The target is an ankyrin repeat domain-containing protein from Legionellales.

Target sequence: MTLFPKAQRLEILLGQNFSSKTIFHAIAKYPENINNILSLLPEEHWLESFSTQDDAGNTVFHYAAQYPDSFGRILALLSNEQCLEMLKITNNSSSSVLSRVTDDDKNIEMISKRLPLFKIPPKASDRPPLQ

Starting minibinder: MLKEFKELIQSILQQFSRGFGLEMIHNMFDNEFEEKVEGKGLSKEELEEVFEEVLKEFKEAMPEEFRELFEEMVEEDKEEKIKYYLKKNQ

Predicted starting complex, target first:
């Protein structure tokens, strides 16, 4: 409790700004902060936080797909069923999380091992970076 | 009250990396700005005045070395933010 007053924690961590972003949409760029921020958030709020979509329809995983270490780190916190649900979420351009994953063999291998019936779609080489 | 706010900002900057700490404070800025302008039917000029007031308040709460970077961060979406609340407050 050394960081925040308890009453302000959920408002600060779960609040969506004018673009419907929470702080979790930014966390993939900052993997060193993942454990610290999650320690402030009760575990029952983790899935809600990871599934929140901003105005573009992106979850934290759409952004994290371009940051292999953060992507693997966050997925490791989820059950196999939860991973499947998160990987299928599409944004407003109909892009799924999985279609944006970089060619990091560790994360593709982990997904293939944990979710053997899940079909990994072909990479879309013309997809722009997310904003 | 000012002391508690200053302590919260400084705690965020101490416990998280520079970039992520500023992202958290930026979200807090957005929430404070909305709270001050929501439902008040403010003009563009009035929204800009509140924006600068809140920006000054946040900058004064943080160490000097963070102030310019934070200002650049919040100024980047200022026009989009003001445009959003002009429409929403109608």
């Amino acid at each position: 409790m050394t960081l925040f007053p308890k009453a302000q924690r959920l408002e600060i961590l779960l609040g969506q700004n004018f673009s419907s972003k929470t702080i979790f949409h930014a966390i993939a760029k900052y993997p060193e902060n993942i454990n610290n921020i999650l320690s402030l958030l009760p575990e029952e709020h983790w899935l809600e936080s990871f599934s929140t979509q901003d105005d573009a329809g992106n979850t934290v995983f759409h952004y994290a797909a371009q940051y292999p270490d953060s992507f693997g780190r966050i997925l490791a916190l989820l059950s196999n069923e939860q991973c499947l649900e998160m990987l299928k979420i599409t944004n407003n351009s109909s892009s799924s999380v999985l279609s944006r994953v970089t060619d990091d063999d560790k994360n593709i291998e982990m997904i293939s091992k944990r979710l053997p019936l899940f079909k990994i779609p072909p990479k879309a080489s013309d997809r722009p970076p997310l904003q | 009250m000012l002391k508690e706010f200053k302590e919260l900002i400084q705690s965020i900057l101490q416990q998280f990396s520079r970039g992520f700490g500023l992202e958290m404070i930026h979200n807090m800025f957005d929430n404070e700005f909305e709270e001050k302008v929501e439902g008040k039917g403010l003009s563009k000029e009035e929204l800009e005045e509140v924006f600068e007031e809140v920006l000054k308040e946040f900058k004064e709460a943080m160490p000097e070395e963070f102030r310019e970077l934070f200002e650049e961060m919040v100024e980047e979406d200022k026009e989009e933010k003001i445009k959003y609340y002009l429409k929403k407050n109608q």

All structures here came from models, and their effects on binding were estimated by computation rather than measured.

## Trial 1

We began with two binder mutations, Q15L and F20Y. Gln15, in helix 1, rested on the target's Leu3, while Phe20, in helix 2, nestled among the target's Ile23, Ile27, Tyr30, Asn33 and Ile37.

Computed binding went down sharply, and the model could not place the binder reliably. That largely greasy pocket may not accommodate a hydroxyl, though Q15L could also have contributed.

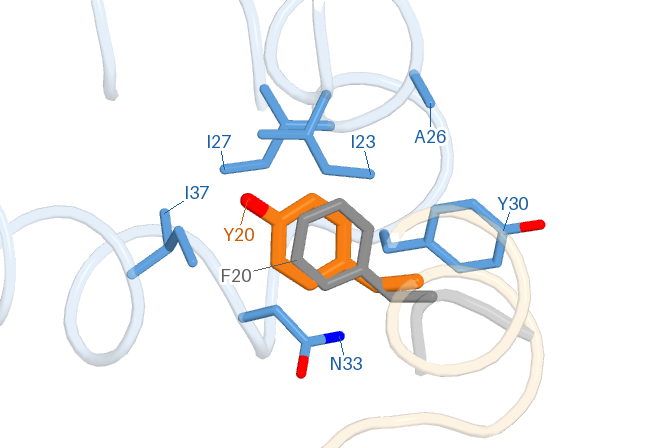
F20Y is overlaid on the earlier pose near target Ile23, Ile27, Tyr30 and Ile37, with the old side chain gray, the new one orange and target residues blue. Dashes in these pictures mark polar contacts in a single prediction; only those that persist from model to model count as bonds in the text.

## Trial 2

Next, F20Q replaced the same ring, and D77F changed a helix 4 aspartate lying against the target's Phe18.

The predicted loss was large, again without a trustworthy pose. Glutamine would bring a polar amide among the isoleucines, a plausible cause that we could not separate from D77F.

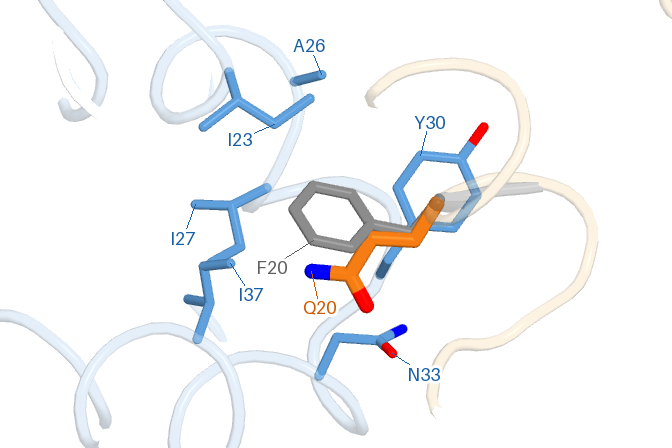
F20Q is overlaid on the earlier pose beside target Ile23, Ile27, Tyr30 and Ile37.

## Trial 3

Now consider D30N and E80I. Asp30, in helix 2, hydrogen-bonded to the target's Asn17 and touched both it and Phe18. Glu80, in helix 4, also leaned on Phe18.

This pair underperformed in silico. Asn30 kept the packing but lost the hydrogen bond, and Ile80 only grazed Phe18. Asn17 may prefer a carboxylate partner, although either mutation could have mattered.

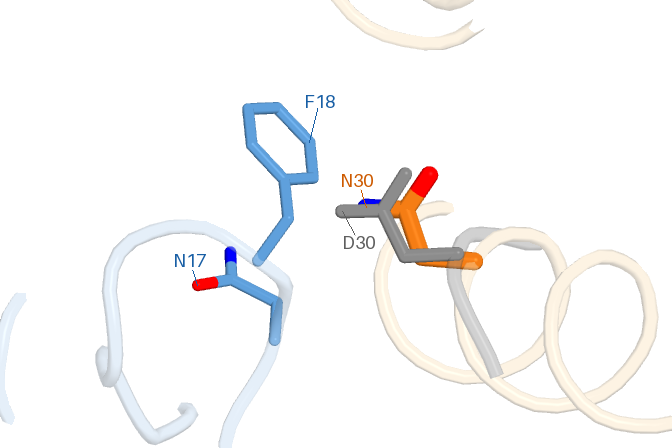
D30N is shown with target Asn17 and Phe18.

## Trial 4

F20Y returned, this time with M24I. Met24 sat one helical turn from Phe20 and shared its contacts with the target's Ile23 and Ile37.

Predicted affinity was far lower, and no dependable pose emerged. Branched isoleucine may fit poorly here, but every variant that had replaced Phe20 had lost its pose, making that ring the common suspect.

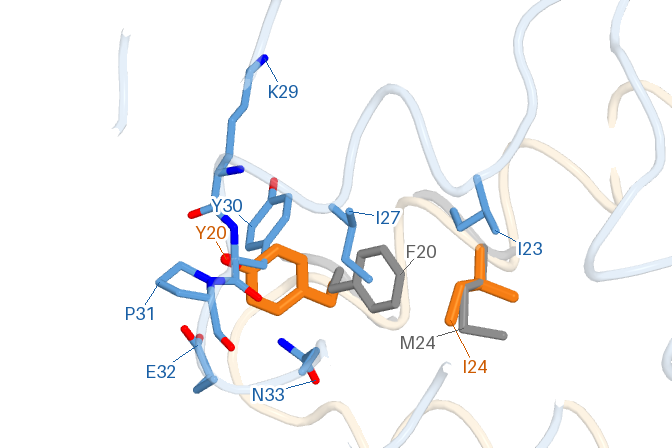
F20Y and M24I are overlaid on the earlier pose near target Ile23, Ile27, Tyr30 and Asn33.

## Trial 5

This trial combined L8A and N27E. Leu8, in helix 1, packed against the target's Phe4. Asn27, in helix 2, brushed the target's Gly15, Asn17, Lys21, Thr22 and Ile23.

The combination was expected to hurt considerably. Ala8 still reached Phe4, and Glu27 made only glancing contacts, with no salt bridge to Lys21. Less nonpolar bulk and a poorly paired charge were both possible costs, but the contacts hardly explained so large a drop.

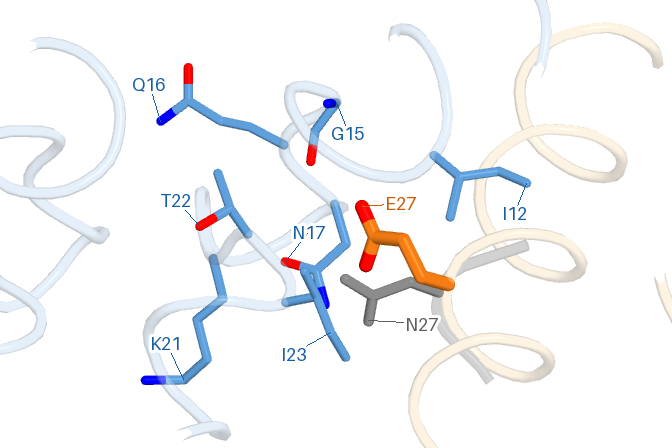
N27E is shown among target Ile12, Gly15, Gln16, Asn17 and Lys21.

## Trial 6

Then came a single mutation, N31R. From helix 2, Asn31 had only faint contact with the target's Glu11 and Gln16.

Computed binding went up. Arg31 formed a salt bridge with Glu11, hydrogen-bonded to its backbone and lay against Gly15 and Gln16. Elsewhere, the binder's Glu23 gained a hydrogen bond to the target's Tyr30. Arginine's reach and positive charge probably engaged an acid that asparagine could scarcely touch. This design became the reference, the one to build on and compare against.

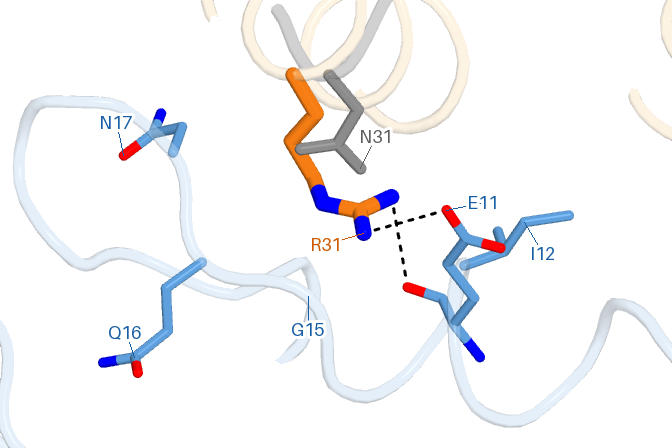
N31R is shown with target Glu11, Gly15 and Gln16.

## Trial 7

From there we tried E23K and D77N. Glu23, in helix 2, packed against and hydrogen-bonded to the target's Tyr30, whereas Asp77 now just skimmed Phe18.

The result was a large predicted loss, with the binder in a different pose. Lys23 left Tyr30 and merely brushed the target's Asn36, and Asn77 had no lasting contact. Charge reversal beside Tyr30 seemed the likelier cause, though it was not tested alone.

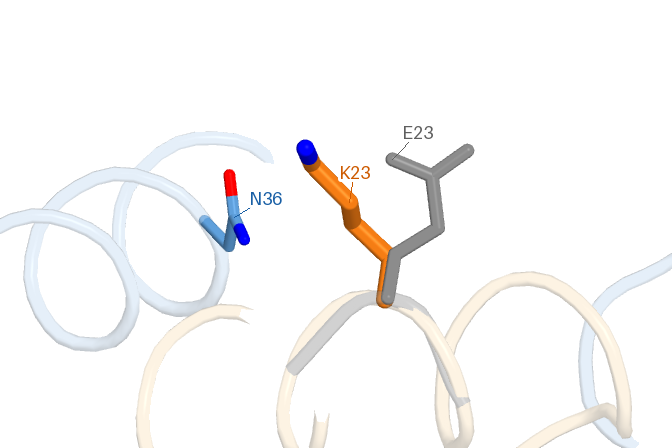
E23K is shown near target Asn36, with the old binder overlaid on the new pose.

## Trial 8

S11G removed a small helix 1 side chain that lightly touched the target's Leu3 and Phe4.

Predicted affinity held about level. Gly11 still grazed Leu3, and the binder's Gln15 picked up packing and a hydrogen bond with the target's Asn36. The serine apparently contributed little, and the reference stayed as it was.

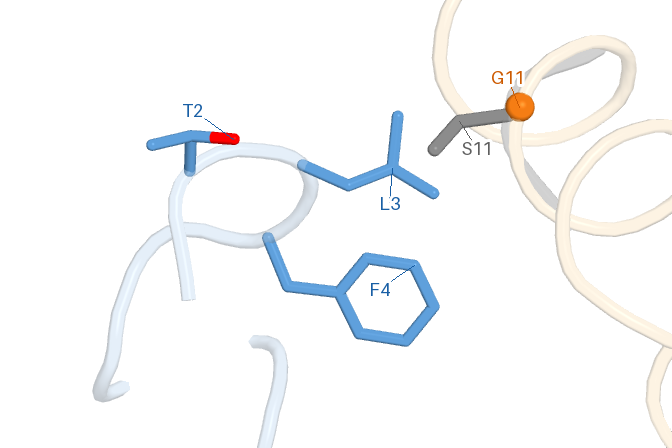
S11G is shown beside target Thr2, Leu3 and Phe4.

## Trial 9

Next were Q15R and N27L. In the reference, Gln15 sat loosely against the target's Leu3, Phe4, Asn36 and Leu40. Asn27 hydrogen-bonded to the target's Asn17 and the backbone of Gly15.

Together they outperformed the reference in silico. Arg15 packed against the target's Met1, Asn36 and Leu40 and hydrogen-bonded to Asn36 and Ser39, with backbone atoms joining in the bonds to Asn36. Leu27 exchanged hydrogen bonds for packing on the target's Asn17, Thr22 and Ile23.

Some contacts disappeared: binder Glu23's bond to Tyr30, Met28's packing on target Ile12, and Arg31's packing on Gln16. The new polar network, the nonpolar fit or both presumably outweighed those losses, and both mutations were carried forward.

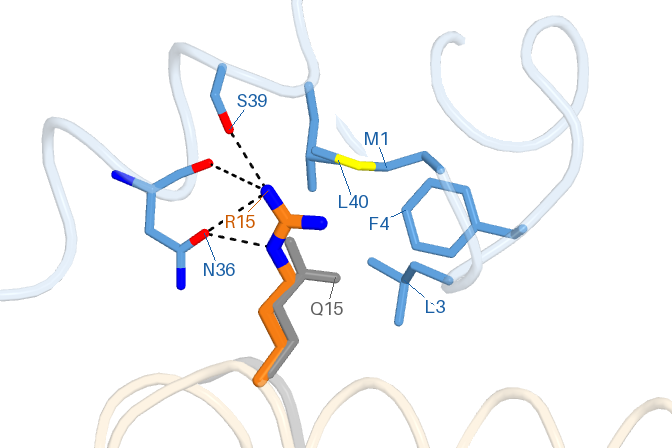
Q15R is shown with target Met1, Asn36, Ser39 and Leu40.

## Trial 10

Now take F16K and R31A. Phe16, in the loop after helix 1, covered the target's Asn33, Asn36, Ile37 and Leu40. Arg31 touched Glu11 and Gly15 and bonded to the Glu11 backbone.

Computed binding fell steeply, and the binder's placement became uncertain. Lysine would put charge on a partly nonpolar patch, while alanine would give up arginine's reach, so both were plausible causes.

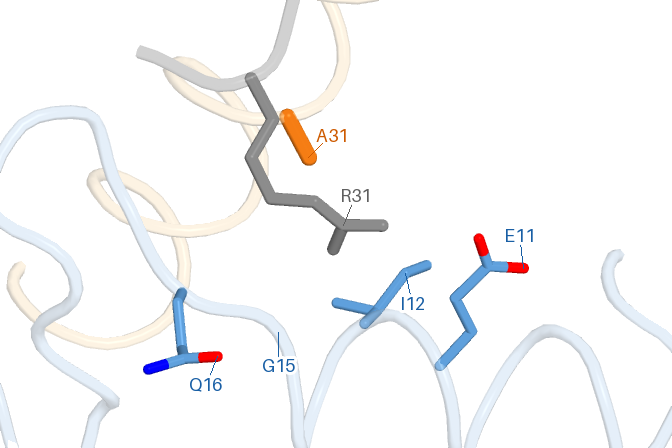
R31A is shown near target Glu11, Gly15 and Gln16.

## Trial 11

K6R and E34A followed. Lys6, in helix 1, had no persistent target contact, and Glu34, in helix 2, only brushed Phe18.

The prediction was essentially unchanged. Neither new residue held on to the target, suggesting that both positions were peripheral. Neither mutation was kept.

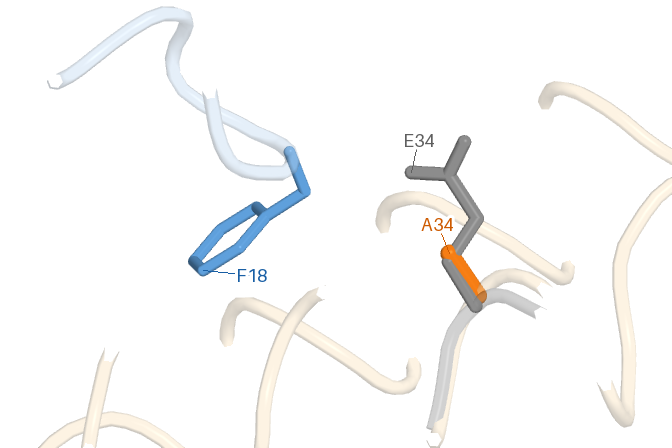
E34A is shown with target Phe18.

## Trial 12

With L8M we revisited the leucine that now packed against the target's Phe4 and Ile12.

The variant roughly matched the reference in silico. Met8 retained Phe4 but not Ile12, so a similarly sized nonpolar side chain seemed sufficient. Leu8 remained.

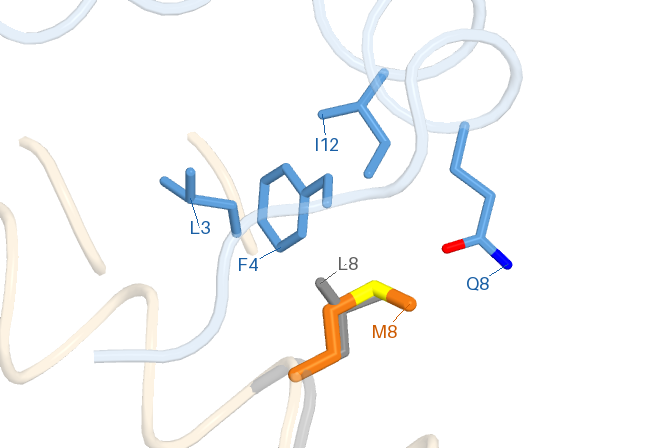
L8M is shown near target Phe4 and Ile12.

## Trial 13

Here the mutations were I12V and S17Q. The binder's Ile12, in helix 1, rested on the target's Phe4. Its loop residue Ser17 packed against the target's Glu32 and hydrogen-bonded to Glu32 and Asn33.

Predicted affinity was lower. Val12 still touched Phe4, and Gln17 kept the Asn33 bonds but traded Glu32 for packing on Tyr30 and Asn33. Arg15 and Phe16 gained contact with Leu3, yet Arg15 lost hydrogen bonds to Asn36. The longer glutamine may have displaced the loop, though the smaller valine could share responsibility.

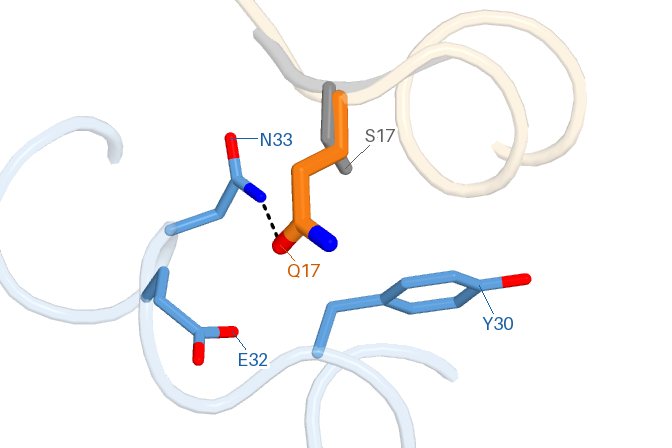
S17Q is shown with target Tyr30, Glu32 and Asn33.

## Trial 14

E80A, on its own, shortened the glutamate that leaned on the target's Phe18.

Computed binding hardly moved, and the mutation was set aside. Ala80 made only slight contact with the ring, so this packing appeared dispensable. That pointed toward D30N in trial 3, although isoleucine at position 80 might have carried its own cost.

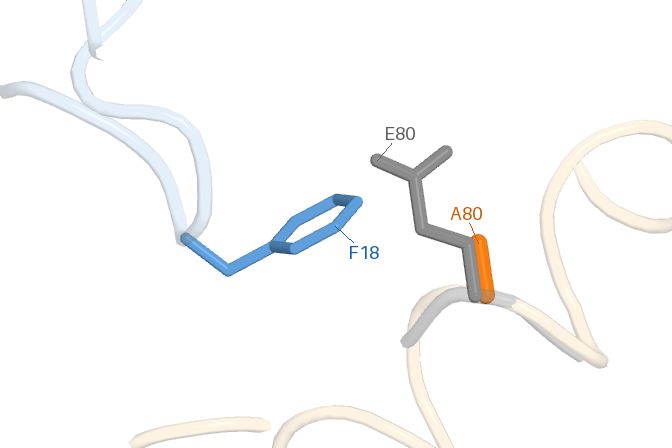
E80A is shown beside target Phe18.

## Trial 15

We then tried E35R and Y84H. Glu35, in helix 2, made no sustained target contact, while Tyr84, in helix 4, lay against Phe18.

The pair brought a predicted gain and became the reference. Arg35 also stayed off the target, and His84 continued to pack on Phe18. The contacts did not explain the improvement, and neither mutation could be credited alone.

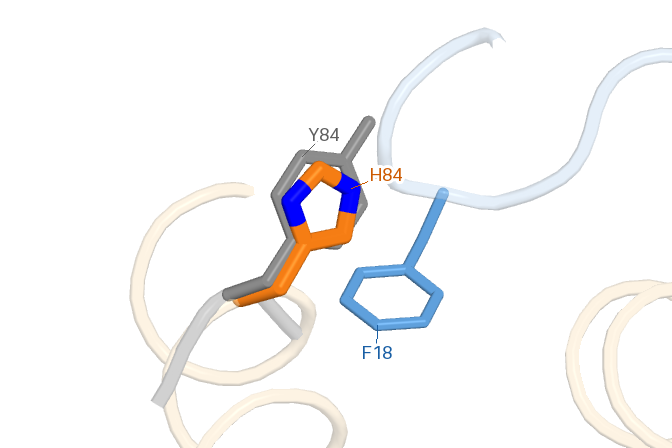
Y84H is shown with target Phe18.

## Trial 16

Next came Q14L and F16N. Gln14, in helix 1, had no regular target partner, and Phe16 packed against the target's Asn33, Asn36 and Ile37.

These mutations were expected to hurt. Leu14 found no partner either. Asn16 hydrogen-bonded to Asn33 but surrendered the ring's packing, and neighboring Arg15 lost interactions with Asn36 and Ser39. As with lysine earlier, a polar residue seemed a poor substitute for a ring that may also support its neighbor.

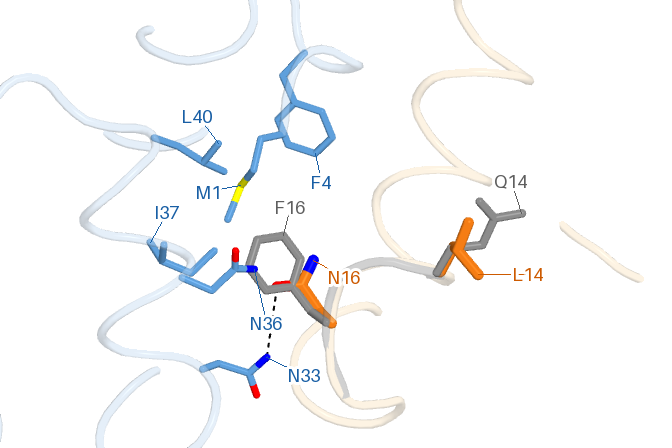
F16N and Q14L are shown near target Asn33, Asn36, Ile37 and Leu40.

## Trial 17

This trial paired S17A with L27F. Ser17 hydrogen-bonded to the target's Glu32 and Asn33, and Leu27 packed against the target's Asn17, Thr22 and Ile23.

Computed binding went down. Phe27 preserved leucine's contacts and added Lys21, and Phe16 gained Leu3, but Ala17 lost the hydrogen bonds and only grazed Asn33. Both serine replacements had now lost the Glu32 bond, a likely cost, though a bulkier residue 27 could also have contributed.

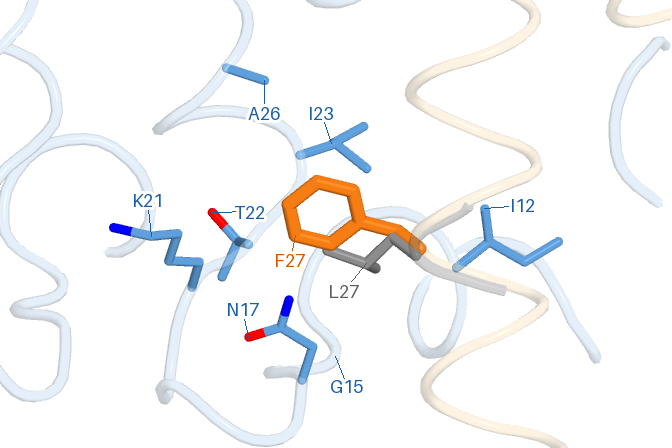
L27F is shown among target Asn17, Lys21, Thr22 and Ile23.

## What the target wants

The best design came from trial 15 and carried Q15R, N27L, N31R, E35R and Y84H. Its predicted affinity was far higher than the starting design's, and its interface was modelled with confidence.

Final sequence: MLKEFKELIQSILQRFSRGFGLEMIHLMFDREFERKVEGKGLSKEELEEVFEEVLKEFKEAMPEEFRELFEEMVEEDKEEKIKHYLKKNQ

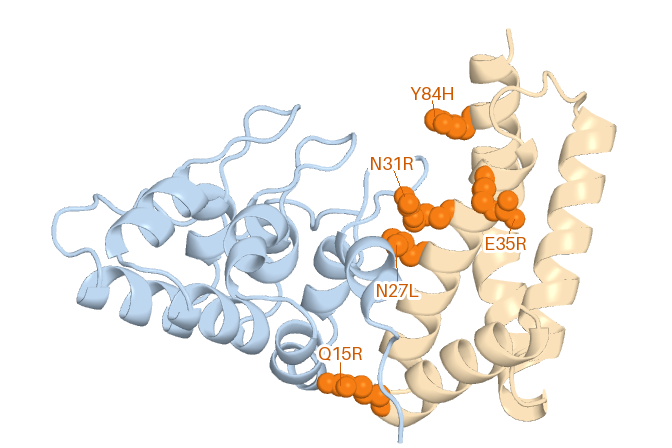
The final complex is shown with the target pale blue, the binder pale orange and the side chains that differ from the start as orange spheres.

The predictions favored a nonpolar core: binder Phe20 and Met24 against the target's Ile23 and Ile37, Phe16 over Asn33, Asn36 and Ile37, and Leu27 beside Thr22 and Ile23. Binder positions 8 and 12 covered the target's Phe4 with hydrophobic side chains, with leucine or methionine serving at 8.

Around that core, they favored polar side chains of suitable reach: Arg31 for the target's Glu11, Arg15 for Asn36 and Ser39, Ser17 for Glu32 and Asn33, Asp30 for Asn17, and Glu23 against Tyr30. Helix 4, including His84, packed around the target's Phe18, while binder positions 6, 11, 34 and 80 tolerated the mutations that left computed binding level.

The predictions argued against polar replacements for Phe16 or Phe20, even tyrosine at 20, and against lysine at 23, glutamate at 27, alanine at 8, or losing the hydrogen bonds of Ser17 and Asp30. Those warnings came from paired mutations, so they remained inferences; only Arg31 showed a predicted gain on its own.